Interviewer: The target is the ECF RNA polymerase sigma factor SigR, from Alphaproteobacteria.

Target sequence: MYFGKKYQKRFQSDLITLMPRLWRFALSLAGQKDLADDLVQATCLRALERESQFQTGSNFAAWTMTICRSIWLNEMRSQHLRKTGQLDTAIESSLIDPSPSPETNIFAAEVFKQVMRLPEGQRSVVELVFVEQFTYREAAAILGIPIGTVMSRLSAARKTLAPLQQEQASQMKKGELA

Starting binder: DDDDDIPDEEMVFEFLIEKLGYDDDDDDEDDVKKFIKKVAKLKKKVRKKVRKLAKERGKPLTEEEVLEVALEAIQ

The two are predicted to dock like this:
Amino acid sequence: MYFGKKYQKRFQSDLITLMPRLWRFALSLAGQKDLADDLVQATCLRALERESQFQTGSNFAAWTMTICRSIWLNEMRSQHLRKTGQLDTAIESSLIDPSPSPETNIFAAEVFKQVMRLPEGQRSVVELVFVEQFTYREAAAILGIPIGTVMSRLSAARKTLAPLQQEQASQMKKGELA
Amino acid sequence: DDDDDIPDEEMVFEFLIEKLGYDDDDDDEDDVKKFIKKVAKLKKKVRKKVRKLAKERGKPLTEEEVLEVALEAIQ
Repeated sequence: MYFGKKYQKRFQSDLITLMPRLWRFALSLAGQKDLADDLVQATCLRALERESQFQTGSNFAAWTMTICRSIWLNEMRSQHLRKTGQLDTAIESSLIDPSPSPETNIFAAEVFKQVMRLPEGQRSVVELVFVEQFTYREAAAILGIPIGTVMSRLSAARKTLAPLQQEQASQMKKGELA
Repeated sequence: DDDDDIPDEEMVFEFLIEKLGYDDDDDDEDDVKKFIKKVAKLKKKVRKKVRKLAKERGKPLTEEEVLEVALEAIQ
């Protein structure tokens, strides 16, 4: 019986299945879609190289996202050395129009835009805790920061997002439109 | 502000993975690496094409139009 081969096929399948979620986390780090694409590919290839390091019983998504963050930090160090102060300014305009579907889809898209405008550290904890539903402890481990820092960043993000969500919901209510 | 619609990009990723289909009958580790690289490359192509078409039209593409671009890129 080839347990190693069955394990390798499961590992590969799990990694491929994770790519879309990994991309969302990569985007929360990089702030740009093109960089997030590169980061996802690099992360997946590195995970394959380090397959033997993944411990049975560990959270696969968390382990993979930790690799992603490590690669991103190394890229940030490298960019700083090459292009001190070089911009990475844009969350550029996206011209993808969601299908004209229920207003909830439009509302969800607006909330996501506001999350992407948060400072990098706040985007990452929001993505890990609210979207990926990691515990505060897991998010802290993935990001390599104290759990108290996770809590304070989430608190700051909530303060920034809550007024915008309330204002948008009020504007979309029937009979209250200006 | 112009929107980078992450749900749409994640949907494109899922669509490409599904339509390309990873064949796990191969024992070669290099096949999974090639698949990962192909999906990532195609996703970049789709984003560039969608941006170009939207600029040419002066309006965003619909979700269905984006998926049509993705299907063409697989060819």

All structures and binding outcomes here are computed, and none has been measured.

Can I36L, in the binder's second helix, be regarded as beneficial?

Designer: No, it is predicted to be highly detrimental, so we keep the starting design. Ile36 rests against target Met19 and Cys44, whereas with leucine the binder cannot be placed reliably. The two residues are equally large and hydrophobic, which suggests that shape matters here.

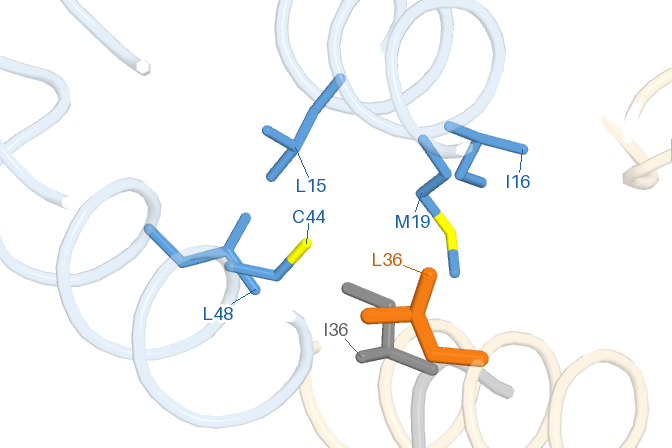
I36L near target Met19 and Cys44, with the old side chain gray, the new one orange and target residues blue. Each close-up shows one of several predicted models, with close polar atoms joined by dashes; the text counts only contacts that most of the models share.

Interviewer: What's the likely effect of F13M, in the first helix?

Designer: Likely a gain in binding, and this becomes the working design. Methionine keeps phenylalanine's contacts with target Met19, Pro20 and Trp23 but gives up Val40, and the binder shifts. A flexible chain may fit this hydrophobic patch better than a rigid ring.

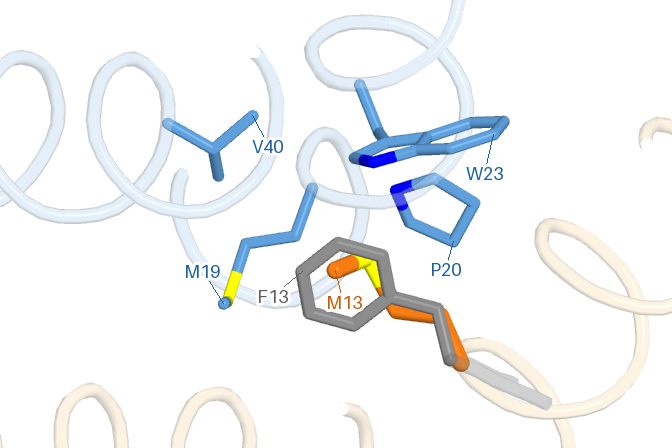
F13M with target Met19, Pro20, Trp23 and Val40.

Interviewer: If we introduce K37Q, in the second helix, should the binder improve?

Designer: No, expect no meaningful change, so Lys37 stays. Lysine lies against target Leu45, while glutamine meets target Gln41 instead. The positive charge seems dispensable.

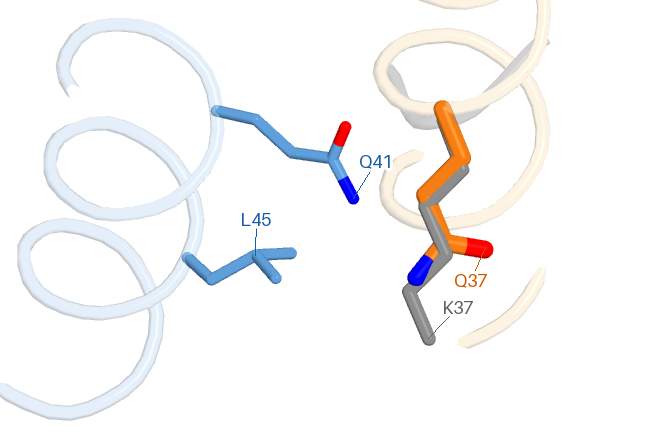
K37Q with target Gln41 and Leu45.

Interviewer: Does E9M, in the first helix, compromise binding relative to the working design?

Designer: Yes, severely in the prediction, so Glu9 stays. Glutamate touches target Trp23 and Lys33; methionine keeps only Trp23, and the binder moves. An acid may suit the neighboring lysine better, even with the target's like-charged Asp37 nearby.

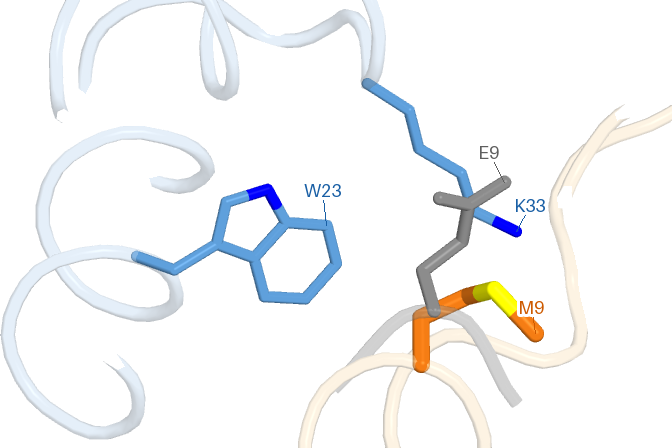
E9M with target Trp23 and Lys33.

Interviewer: Would D2G, in the N-terminal loop, be beneficial?

Designer: No, it is predicted to be inconsequential and is not kept. Asp2 has no lasting target contact. Glycine makes a backbone hydrogen bond to target Lys33, which apparently adds little.

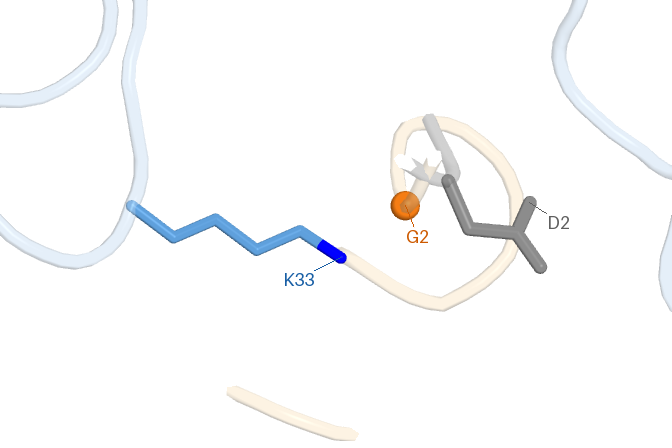
D2G with target Lys33.

Interviewer: What's the likely effect of D4E, in the same loop?

Designer: Likely no real change in binding, so Asp4 remains. Its salt bridge to target Lys113 disappears, and the longer glutamate only grazes target Lys33. Elsewhere, binder Asp27 pairs with target Lys9, which might compensate.

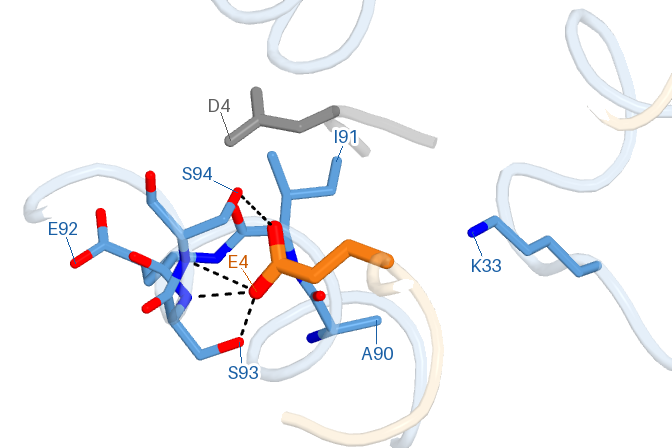
D4E, with the old binder overlaid on the new pose, showing target Lys33 and Ala90 through Ser94.

Interviewer: With R47Y, in the second helix, should we expect improvement?

Designer: No, expect a steep decline, so Arg47 stays. It leans on target Lys33 and forms salt bridges with target Asp34 and Asp37. With tyrosine, no trustworthy binding arrangement emerges, plausibly because a neutral ring cannot supply the charge those acids favor.

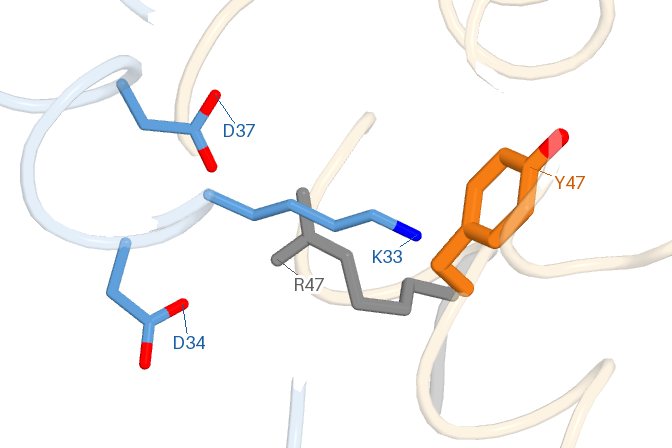
R47Y with target Lys33, Asp34 and Asp37.

Interviewer: Does I6T, in the first helix, compromise binding?

Designer: No, it is predicted to match the working design, which stays as it is. Ile6 touches target Trp23, Leu27 and Met116. The smaller, polar threonine holds none of these, and the binder shifts, so those hydrophobic contacts appear optional.

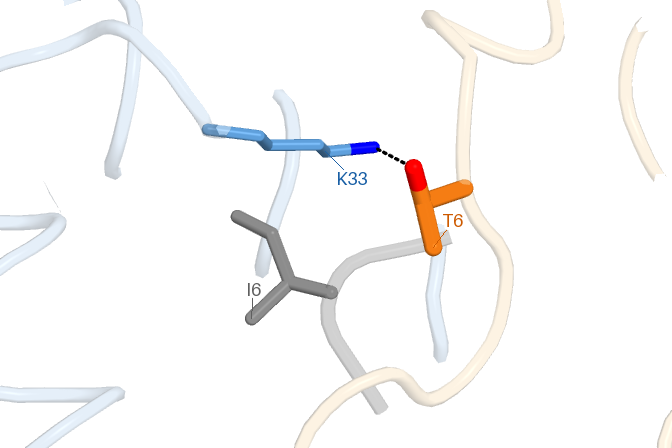
I6T, with the old binder overlaid on the new pose, showing target Lys33.

Interviewer: Is D26R, in the loop after the first helix, beneficial?

Designer: No, the predicted effect is negligible, and Asp26 remains. Neither side chain engages the target consistently, which probably explains why reversing the charge is tolerated.

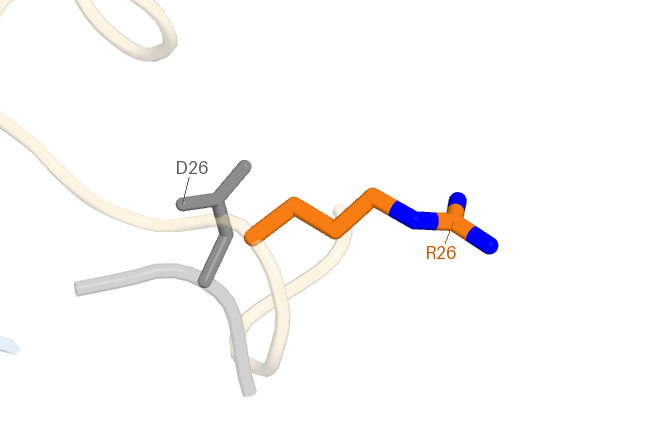
D26R, with no target residue close enough to be drawn.

Interviewer: What's the likely effect of K37H?

Designer: Likely no real change in binding, so we retain lysine. Histidine trades the contact with target Leu45 for a hydrogen bond to target Gln41. As with glutamine, switching partners brings no apparent advantage.

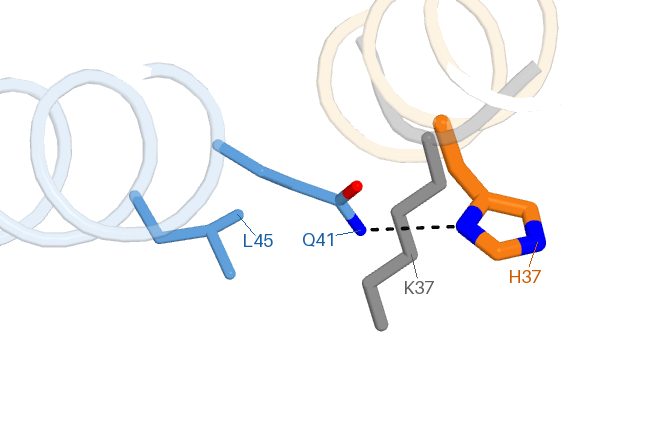
K37H with target Gln41 and Leu45.

Interviewer: If we introduce I17S, in the first helix, should the binder improve?

Designer: No, expect a large decline, so Ile17 stays. It covers target Ile16, Met19 and Pro20, while serine merely brushes Ile16. A small polar side chain probably leaves that hydrophobic surface poorly buried.

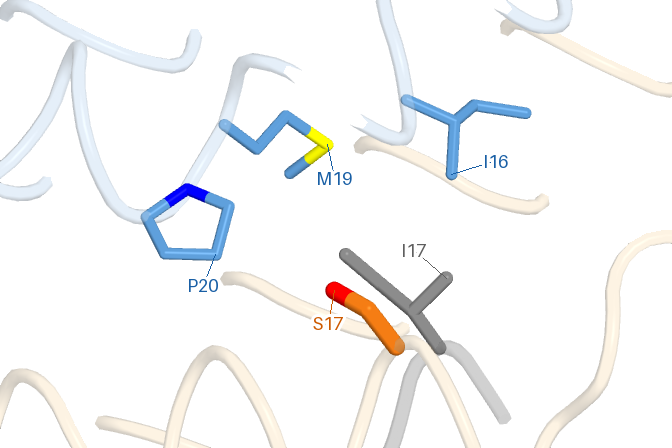
I17S with target Ile16, Met19 and Pro20.

Interviewer: Does A40L, in the second helix, compromise binding?

Designer: No, it's a predicted improvement, and it joins F13M in the working design. Alanine reaches only target Gln41, while leucine also reaches target Met19 and Val40. Filling that hydrophobic space seems to outweigh losses elsewhere, including binder Asp24's backbone hydrogen bond to target Lys9.

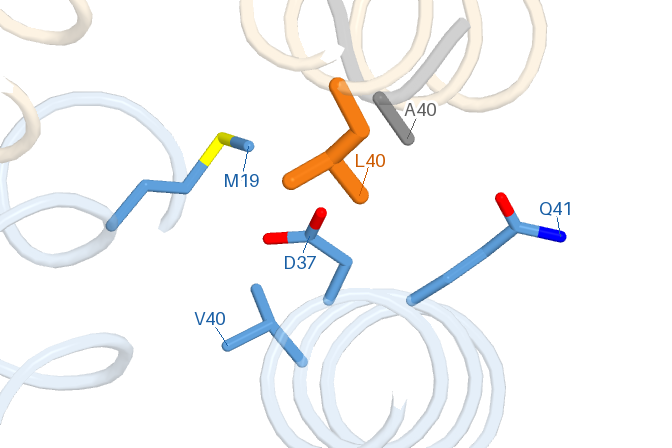
A40L with target Met19, Asp37, Val40 and Gln41.

Interviewer: Can D5S, in the N-terminal loop, be regarded as beneficial?

Designer: No, it is predicted to make little difference and is dropped. Asp5 has no persistent partner, whereas serine hydrogen-bonds to target Lys33. Binder Glu9 meanwhile loses its salt bridge to that lysine, so this bridge alone may not explain the earlier need for glutamate.

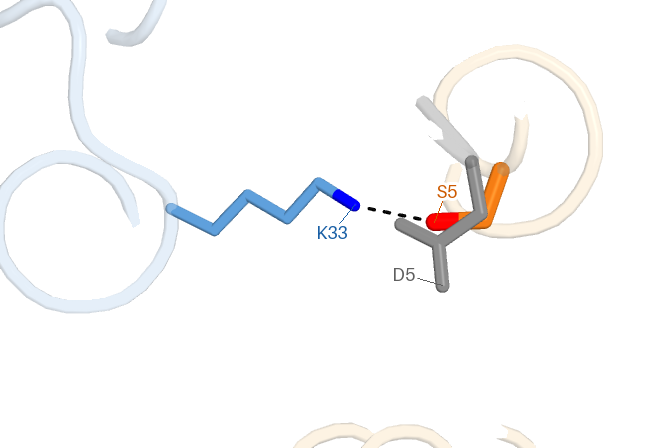
D5S with target Lys33.

Interviewer: What's the likely effect of I6V?

Designer: Likely no real change in binding, so Ile6 remains. In the current working design it just skims target Lys33, while valine sits against target Trp23 and Leu27. As threonine also suggests, these contacts seem to count for little.

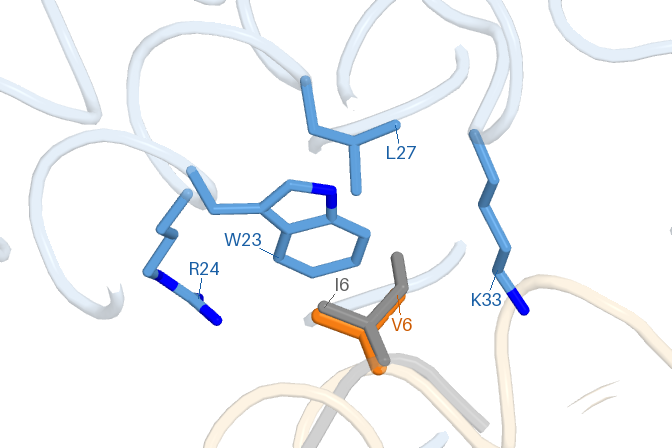
I6V, with the old binder overlaid on the new pose, showing target Trp23, Arg24, Leu27 and Lys33.

Interviewer: Should we expect improvement from Y22F, in the loop after the first helix?

Designer: No, expect no meaningful change, and Tyr22 stays. Removing the hydroxyl costs a hydrogen bond to target Gln12, but the ring still lies against target Ile16. That bond appears expendable.

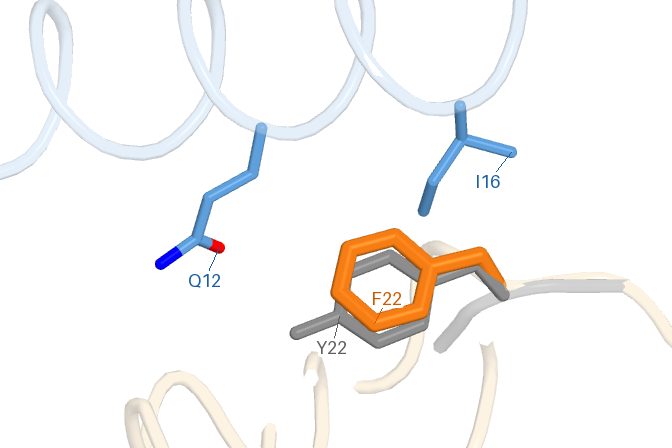
Y22F, with the old binder overlaid on the new pose, showing target Gln12 and Ile16.

Interviewer: Does I36Y compromise binding relative to the working design?

Designer: Yes, the prediction is worse, so we keep Ile36. Tyrosine retains target Met19 and Cys44, adds Leu15, Ile16 and Val40, and hydrogen-bonds to the Leu15 backbone. However, binder Glu10 loses target Pro20, and binder Ile17 loses target Ile16. The bulky ring may disturb the first helix's fit; together with leucine's result, this suggests a site suited to isoleucine's compact, branched shape.

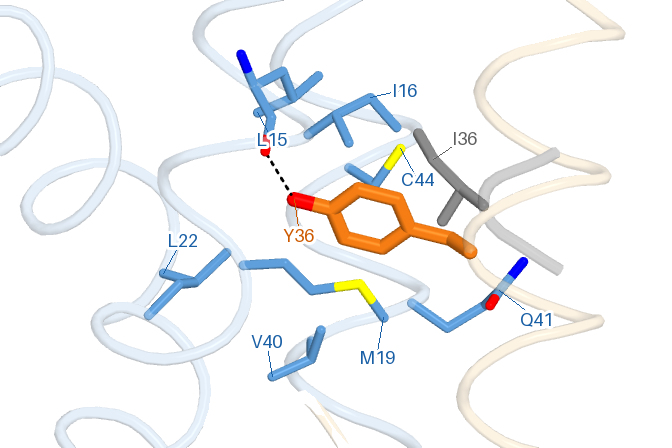
I36Y with target Leu15, Ile16, Met19, Leu22, Val40, Gln41 and Cys44.

Interviewer: Which design comes out best overall?

Designer: The one carrying F13M and A40L. It has a confidently modelled interface and is predicted to bind far better than the start.

Final binder: DDDDDIPDEEMVMEFLIEKLGYDDDDDDEDDVKKFIKKVLKLKKKVRKKVRKLAKERGKPLTEEEVLEVALEAIQ

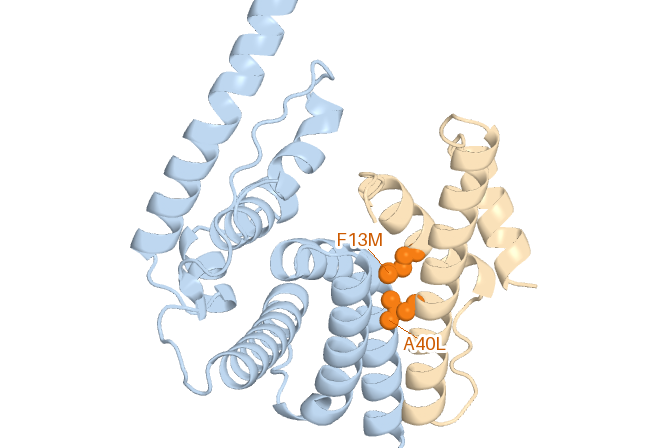
The final complex, with the target pale blue, the binder pale orange and the side chains changed by F13M and A40L as orange spheres.

Interviewer: What does this target want from a binder?

Designer: The predictions favor well-fitted hydrophobic side chains around target Met19, over a surface that includes Ile16, Pro20, Trp23, Val40 and Cys44. On the binder, that means flexible methionine at 13, isoleucine at 17 and 36, and leucine rather than alanine at 40. Beside this patch, they favor binder Arg47 facing target Asp34 and Asp37, and binder Glu9 near target Trp23 and Lys33.

Binder positions 2, 4, 5, 6, 22, 26 and 37 tolerate the mutations tried, and extra hydrogen bonds there bring no predicted gain. The changes to avoid are a small polar residue at 17, leucine or tyrosine at 36, and replacing the charged side chains at 9 and 47 with neutral ones such as methionine and tyrosine.